# Mutating a minibinder against a Bacteroidota zinc-dependent protease

The target is a zinc-dependent protease from Bacteroidota, possibly just one domain of the full protein. The site is a group of arginine-rich loops, and the binder is a 64-residue miniprotein that faces them with a helix and a sheet. Every structure and binding effect here is computed, not measured.

Target sequence: MLLAGAGCQAPAPPVLVLQPLQGFPAPLAQSVYKQLRHQRVPVVLARPRPLPRAAYYRPRHRYRADSLLRFLTRQFRADTVVIGLTRHDISTTKNGHLDWGVLGLGYQPGRAAVVSSFRLRPRSVSTQFYKVVLHEIGHTQGLPHCPEPTCFMRDAEGGNPTDAETSFCPRCVARLRDQGWALE

Starting binder: MTEEELEKYIEELRSNGYAFYKDDDYYDKEKGEIHANKFFKNDDGKIVLISIIDPPFRVFIKKF

Folding the sequences together gives this model.
């Protein structure tokens, strides 16, 4: 009598958690959530949480993204990827500059990222913000910056390339698919 | 103006078409004050400056 044999199973992607931070507009969080679900991404929209005061950077009235990543990592299980959503300006130490303003920051690889709408134009914020979220998801999955100018993984180089970005390129799609993601 | 009132003001400013444009932050050694200056600009080129000064926490707004 033979029992069912063991099968080869593809790894399941981590559960994605969207974490709105203090004052983040609910409609924008819902827009990101709905777009990810439309792409068949397993995603949960968490209840809003305050910005941790320990992350506040008084000299420039903004928040340290590095500190926000540590805060987010502590709040969720190791088998999740958490994306913090904020309308406050954020920054990181980069290229010898102590406090460099960024659109987002994510561990590479890792399970936390944070994205800010502060520097995005209000008229196009919902479209551009989603593209930054996708970029940071890619980093958490180990994707480096991509030289393709229309790829979501394009290096911002201190700017905002999201107007030109249209999709993940085929190489980045393949890497995401290998990890169980349906993103395109 | 409180921090909460500042957050609401910035939200209203953005809803009126003002986008973050640049900052110009500095430290005033003589007064021991931090100055975080945030410039916002609309499509018509009109500028609003929000100056955040600390300590104590104070906010000044200038429209050009």
């Amino acid at each position: 009598m033979l029992l069912a044999g063991a099968g080869c199973q593809a790894p399941a992607p981590p559960v994605l958690v969207l974490q709105p931070l203090q004052g983040f507009p609910a409609p924008l969080a819902q827009s990101v959530y709905k777009q990810l679900r439309h792409q068949r991404v397993p995603v949960v929209l968490a209840r809003p949480r305050p910005l941790p005061r320990a992350a506040y950077y008084r000299p420039r009235h903004r928040y340290r993204a590095d500190s926000l990543l540590r805060f987010l990592t502590r709040q969720f299980r190791a088998d999740t990827v958490v994306i913090g959503l904020t309308r406050h300006d954020i920054s990181t130490t980069k290229n010898g500059h102590l406090d460099w303003g960024v659109l987002g920051l994510g561990y590479q690889p890792g399970r936390a990222a944070v994205v800010s709408s502060f520097r995005l134009r209000p008229r196009s914020v919902s479209t551009q913000f989603y593209k930054v979220v996708l970029h940071e998801i890619g980093h958490t999955q180990g994707l480096p910056h991509c030289p393709e100018p229309t790829c979501f993984m394009r290096d911002a180089e201190g700017g905002n390339p999201t107007d030109a970005e249209t999709s993940f390129c085929p190489r980045c799609v393949a890497r995401l698919r290998d990890q169980g993601w349906a993103l395109e | 103006m409180t921090e909460e009132e500042l957050e609401k003001y910035i939200e209203e400013l953005r809803s009126n078409g003002y986008a973050f444009y640049k900052d110009d932050d500095y430290y005033d050694k003589e007064k021991g004050e931090i100055h975080a200056n945030k410039f916002f600009k609309n499509d018509d080129g009109k500028i609003v400056l929000i100056s955040i000064i600390d300590p104590p926490f104070r906010v000044f707004i200038k429209k050009f």

All mutations are in the binder. Each variant is built on and compared with the baseline, meaning the best design so far.

## Ala36Leu and Asp54Ile

Ala36 rests against target Arg60, and Asp54 forms a salt bridge with target Arg58. With both replaced, the modelled interaction gets much weaker, and no reliable pose emerges. Leucine may crowd a spot that fits alanine, though the two mutations can't be separated.

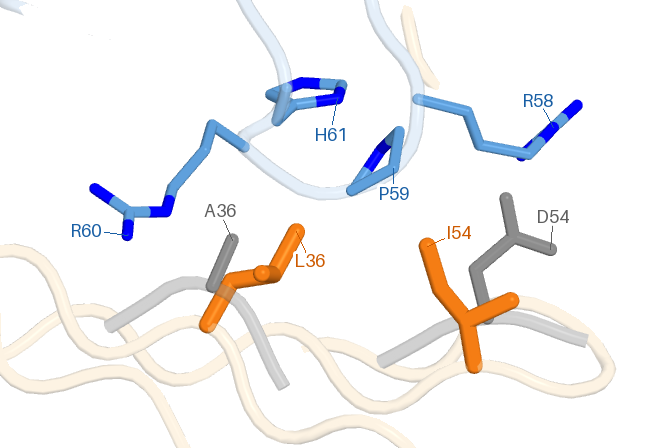
Ala36Leu and Asp54Ile beside target Arg58 to His61, with old side chains gray, new ones orange and target residues blue. These views use one predicted model apiece and draw its polar contacts as dashes; the description keeps to bonds found in a majority of the models.

## Asp23Lys and Asp43Asn

Asp23 pairs with target Arg60, Arg62 and Arg119, and Asp43 with target Arg123. This variant underperforms badly in silico and can't be placed with confidence. The likely cause is electrostatic: one acid becomes a positive charge among arginines, and the other is neutralized.

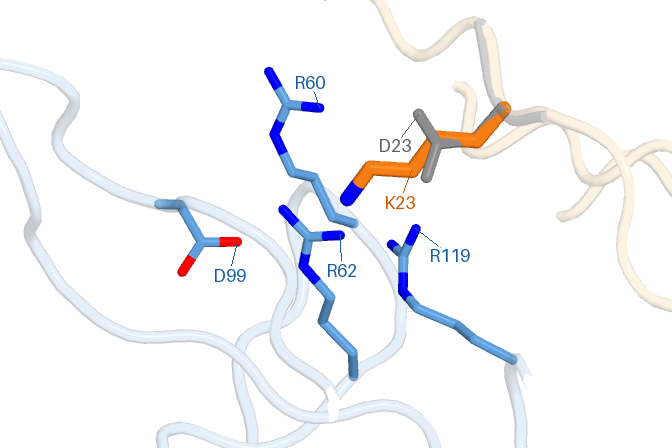
Asp23Lys, overlaid on the baseline pose, near target Arg60, Arg62 and Arg119.

## Arg14Met and His35Tyr

Arg14, on the helix, hydrogen bonds to the target backbone at Ser117, Phe118 and Leu120, while His35 only grazes target Pro59. By the model, the variant is far less likely to bind. Met14 just brushes target Phe118 and Pro122, Tyr35 has no consistent partner, and binder Ile34 leaves target Arg58. The contacts alone don't settle which change is responsible.

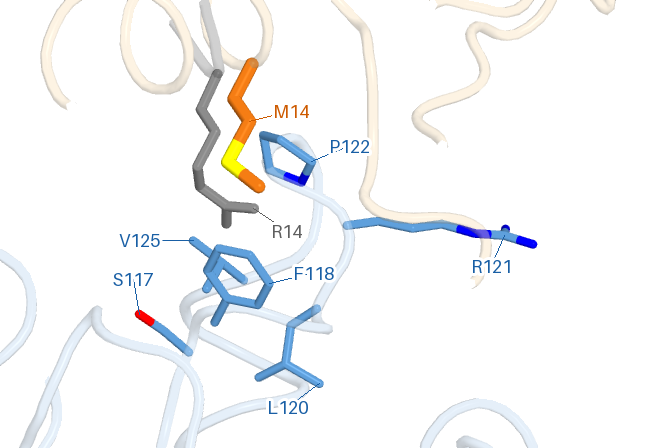
Arg14Met beside target Ser117, Phe118, Leu120 and Pro122.

## Phe20Gln and Asp43Leu

Phe20, on the first strand, lies against target Phe118 and Arg119, and Asp43 reaches target Arg123 from a loop. The modelled interaction weakens sharply, leaving no trustworthy pose. Giving up aromatic packing and a salt bridge together probably costs too much.

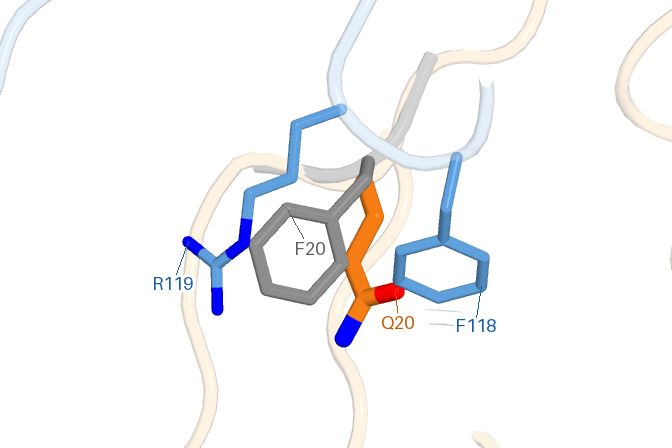
Phe20Gln, overlaid on the baseline pose, with target Phe118 and Arg119.

## Asp23Lys and Phe57Gln

Asp23 sits in the target's arginine cluster, while the binder's loop residue Phe57 skims target His61. The pair heavily underperforms in silico, with no dependable pose. Asp23Lys is the natural suspect after two such results, although it is never tested alone.

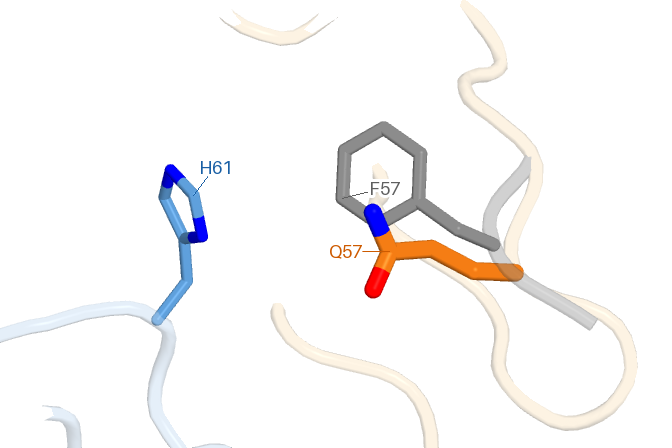
Phe57Gln, overlaid on the baseline pose, near target His61.

## Tyr18Phe and Ala19Thr

Tyr18 lightly touches target Pro122, and Ala19 leans on target Arg121. The modelled interaction is essentially unchanged, so the starting design remains the baseline. Both new residues keep the old contacts, suggesting that this edge tolerates removing or adding a hydroxyl.

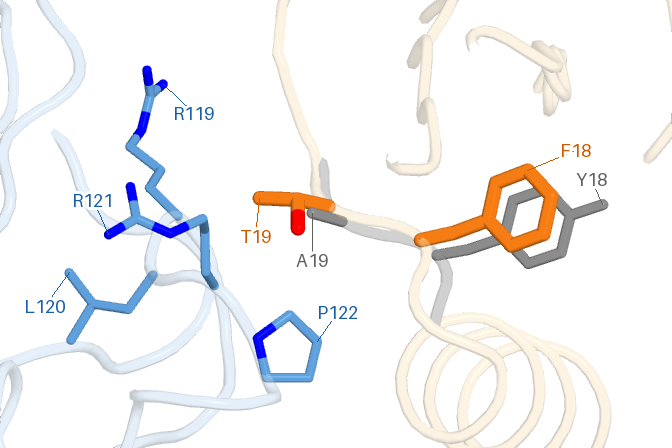
Tyr18Phe and Ala19Thr alongside target Arg119 to Pro122.

## Phe40Tyr and Asp43Gln

Phe40, in the sheet, meets target Phe118, and Asp43 pairs with target Arg123. Binding becomes much less likely, by the model, and the pose is uncertain. The added hydroxyl may suit a nonpolar contact poorly, but every variant that removes the Asp43 charge has also fared badly.

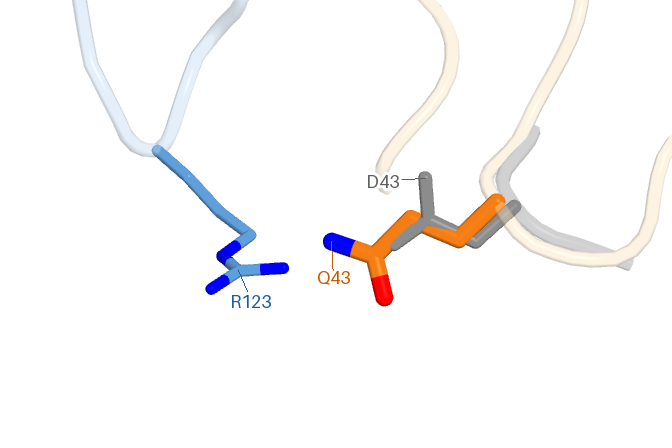
Asp43Gln next to target Arg123.

## Glu3Asp and Arg14Gln

On the helix, Glu3 forms a salt bridge with target Arg53, and Arg14 bonds to the backbone around target Phe118. This variant outperforms the start in silico, and both mutations enter the baseline.

The binder shifts: Asp3 lies against target Tyr56, and Gln14 only grazes target Arg87 and Phe118. Binder Glu7 gains a hydrogen bond to target His61, while Glu11 loses its salt bridge to target Arg87. The shorter side chains may let the helix settle differently, and the Arg14 hydrogen bonds appear dispensable here.

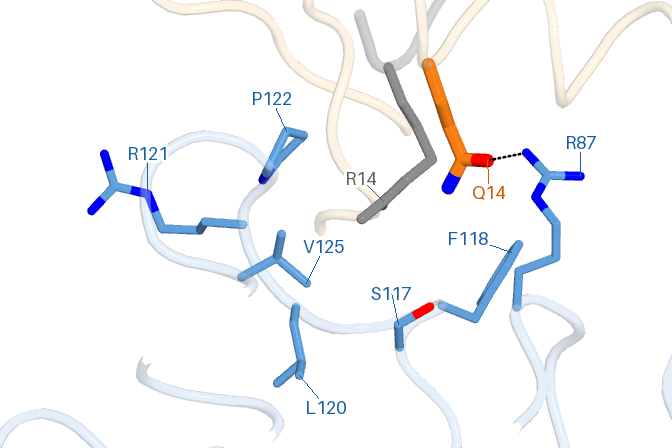
Arg14Gln with target Arg87, Ser117, Phe118 and Leu120.

## Glu7Leu and Gln14Asp

Glu7 bonds to target His61 and touches target His88, whereas Gln14 makes little contact. The modelled interaction gets weaker. Leu7 touches both histidines but can't hydrogen bond through its side chain. Asp14 gains a salt bridge to target Arg87, yet binder Asp23 loses its own to target Arg62, so the new ion pair apparently doesn't cover the losses.

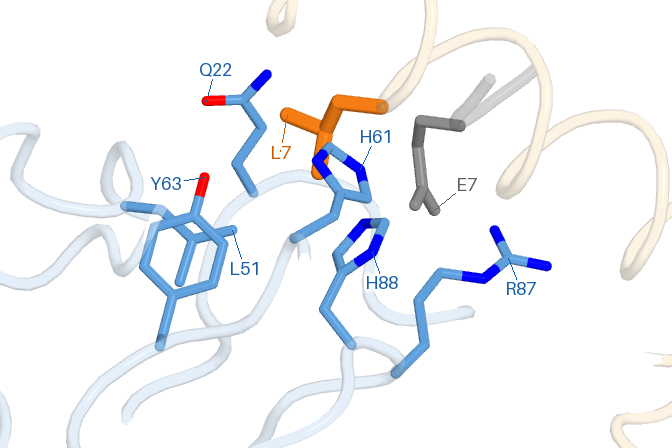
Glu7Leu among target His61, Arg87 and His88.

## Asp3His and Phe20Leu

Asp3 contacts target Tyr56, and Phe20 covers target Phe118 and Arg119. In silico, the variant underperforms by a wide margin. His3 hardly reaches the tyrosine, and although Leu20 keeps both partners, binder Glu7 loses its bond to target His61. Leucine may be a poor substitute for a flat ring, and losing the acid could also matter.

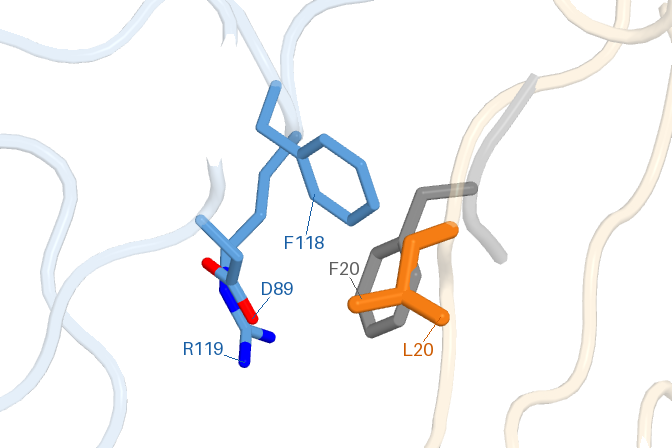
Phe20Leu near target Asp89, Phe118 and Arg119.

## Ile10Ser and Ile52Pro

Both isoleucines make only glancing contacts, Ile10 with target His61 and Phe118, and Ile52 with target Pro59 to His61. The model finds this variant far less likely to bind and gives no reliable pose. Damage to the binder's fold is plausible, since proline disrupts strand hydrogen bonding and serine removes hydrophobic bulk from the helix.

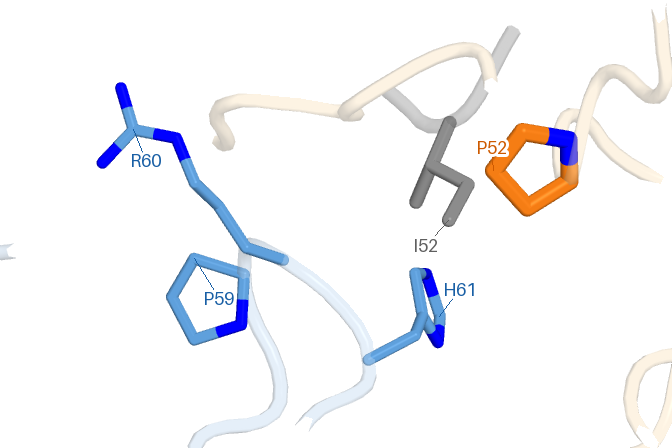
Ile52Pro beside target Pro59, Arg60 and His61.

## Phe20Met and Ile52Val

Phe20 presses on target Phe118 and Arg119, while Ile52 skims the loop around target Arg60. The result is a weaker modelled interaction. Met20 keeps the same partners, Val52 stays marginal, and binder Ala19 trades target Pro122 for Arg121. A flexible chain probably matches this patch less well than a ring.

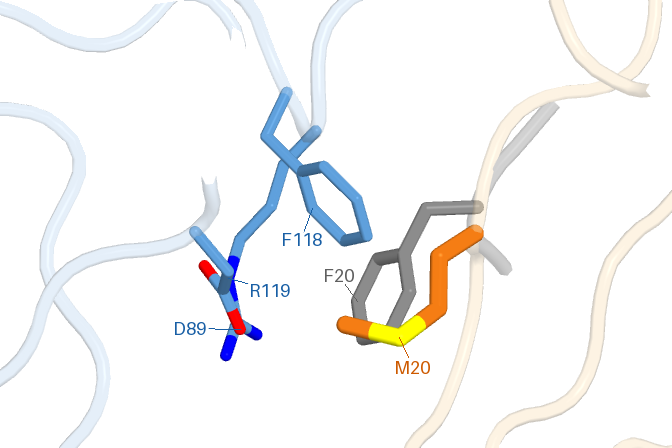
Phe20Met with target Asp89, Phe118 and Arg119.

## Asp3Leu and Ile10Arg

Asp3 rests on target Tyr56, and Ile10 is just within reach of target His61 and Phe118. This combination greatly underperforms in silico. Leu3 keeps the tyrosine contact, and Arg10 hydrogen bonds to target His88 and the backbone of target Arg87, but sits near that arginine's positive charge. The pose shifts, and binder Leu6 and Glu7 lose their hold on target His61. Repulsion and bulk may outweigh the new bonds.

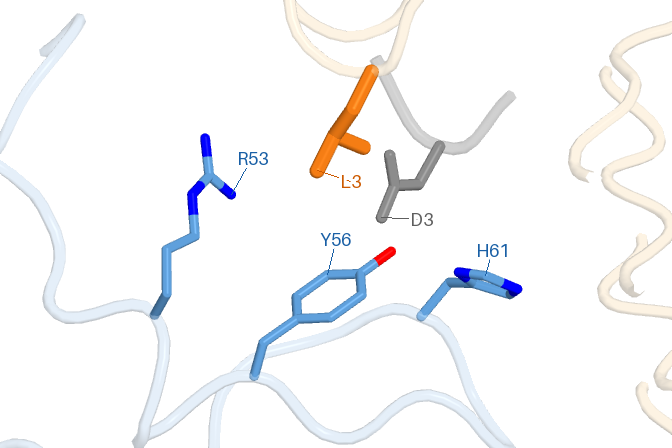
Asp3Leu near target Arg53, Tyr56 and His61.

## Asp3Arg and Asp23Tyr

In this baseline, Asp3 touches target Tyr56, and Asp23 pairs with target Arg62 and Arg119. The modelled interaction becomes far weaker, with no convincing pose. Removing two acids and adding an arginine likely works against such a positive surface.

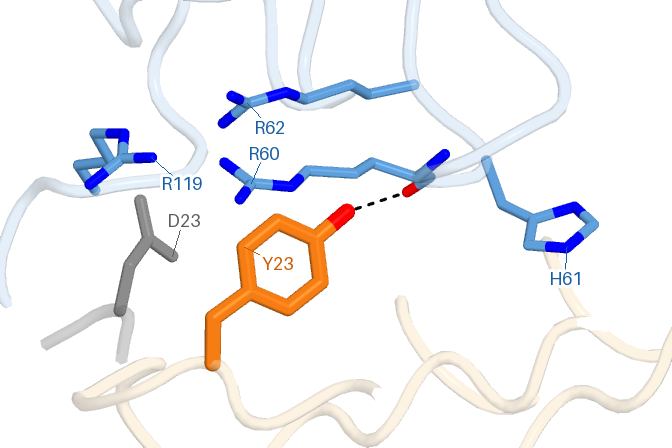
Asp23Tyr among target Arg60, His61, Arg62 and Arg119.

## Phe20Tyr and Phe57Leu

Phe20 sits on target Phe118 and Arg119, and Phe57 now lies against target Arg58. By the model, binding is less likely. Tyr20 keeps its packing and adds a hydrogen bond to target Arg119, but Leu57 has no stable contact, and binder Asp3 and Asp54 come away from target Tyr56 and Pro59. Loosening on that side may explain the decline, so the tyrosine isn't necessarily at fault.

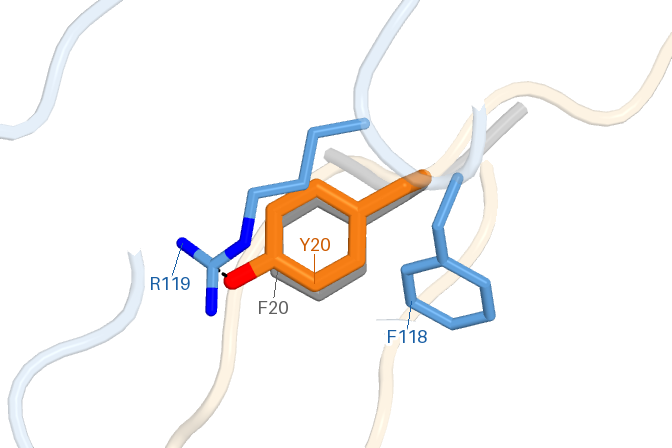
Phe20Tyr against target Phe118 and Arg119.

## Glu7Phe and Ile34Tyr

Glu7 hydrogen bonds to target His61, and Ile34, in the sheet, contacts target Pro59. The variant underperforms the baseline in silico. Phe7 meets target Arg87 and His88, and Tyr34 meets target Arg58 and Pro59, but the pose moves and binder Asp3, Asp54 and Phe57 lose packing. As with Glu7Leu, added nonpolar surface may not replace the hydrogen bond.

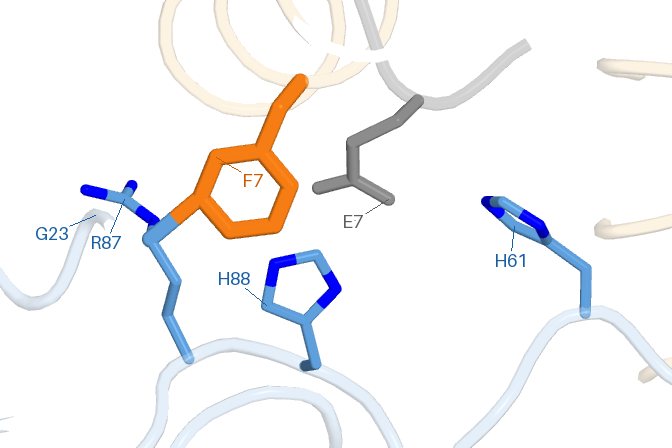
Glu7Phe beside target His61, Arg87 and His88.

## Glu11Val and Asp54Tyr

Glu11, on the helix, scarcely reaches target Arg87, and Asp54, on the fourth strand, touches target Pro59. The modelled interaction gets stronger, and both mutations are carried forward.

Val11 rests against target Arg87, and Tyr54 spans target Arg58 and Pro59. Binder Ile10 and Ala19 also gain packing with target Phe118 and Arg121, respectively. Neither acid had a salt bridge in the preceding baseline, so exchanging them for packing probably costs little. Either mutation, or both, could supply the gain.

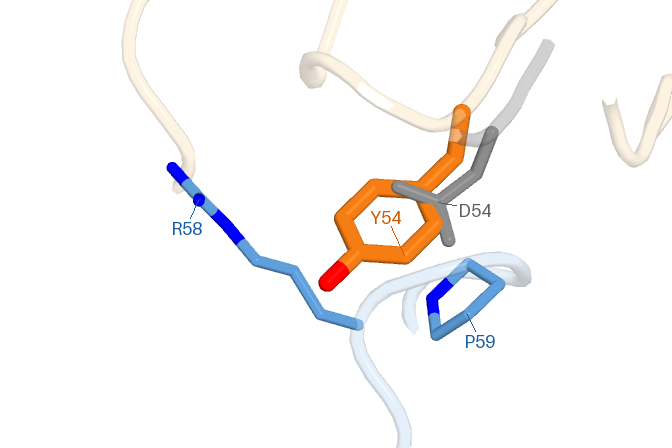
Asp54Tyr with target Arg58 and Pro59.

## Leu6Arg and Ile10Phe

Leu6 contacts target His61, and Ile10 contacts target Phe118. This variant is much less likely to bind, by the model. Both new residues touch target His61, and Phe10 retains target Phe118, but binder Asp3 loses the hydrogen bond to target Tyr56 and the salt bridge to target Arg58 that it has in the current baseline. Extra bulk and positive charge may unseat the start of the helix.

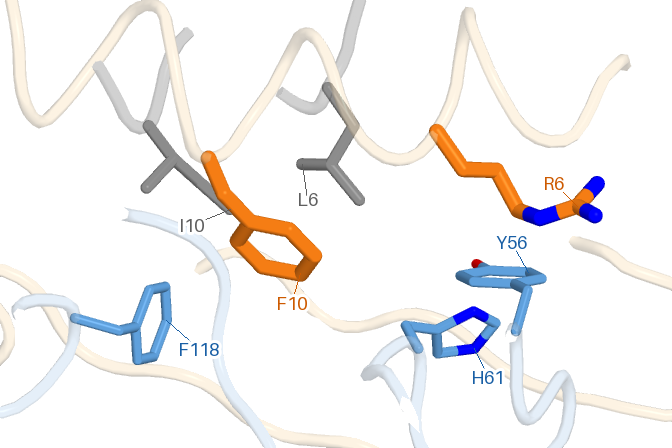
Leu6Arg and Ile10Phe near target Tyr56, His61 and Phe118.

## The resulting design

The best design carries Glu3Asp, Glu11Val, Arg14Gln and Asp54Tyr. It far outperforms the start in silico, and its interface is predicted with confidence.

Final binder: MTDEELEKYIVELQSNGYAFYKDDDYYDKEKGEIHANKFFKNDDGKIVLISIIYPPFRVFIKKF

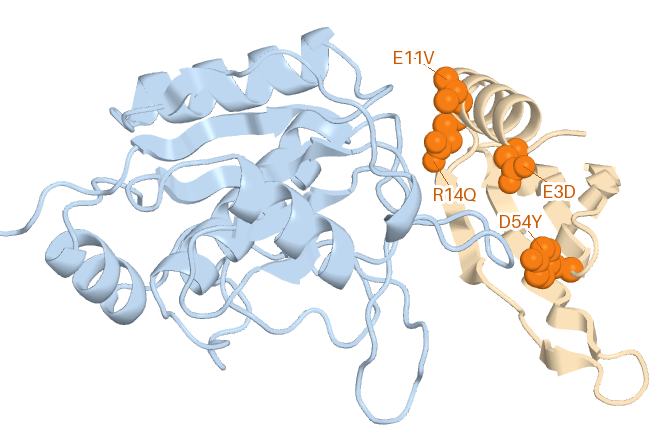
The final complex, with the target pale blue, the binder pale orange and the mutated side chains as orange spheres.

## What this target wants from a binder

Because the mutations come in pairs, preferences at single positions are inferences. The predictions favor acids that pair directly with arginines: Asp23 with target Arg62 and Arg119, Asp43 with target Arg123, and Asp3 with target Arg58. Binder Asp25 does the same with target Arg60, though it is never varied.

They also favor a hydrophobic patch of binder Phe20, Phe40 and Ile10 around target Phe118. At target His61, the preferred arrangement is nonpolar Leu6 beside hydrogen-bonding Glu7, while the binder's neutral Gln14 bonds to the target backbone at Phe118. Arginines offer packing surface too, as Val11 on target Arg87 and Tyr54 and Phe57 on target Arg58 illustrate.

The predictions argue against positive charge at binder positions 3, 6, 10 and 23, removing the acid at 7 or 43, losing the ring at 20, extra bulk at 36, and proline in the strand at 52. A new contact appears to help only when the surrounding interface stays well seated.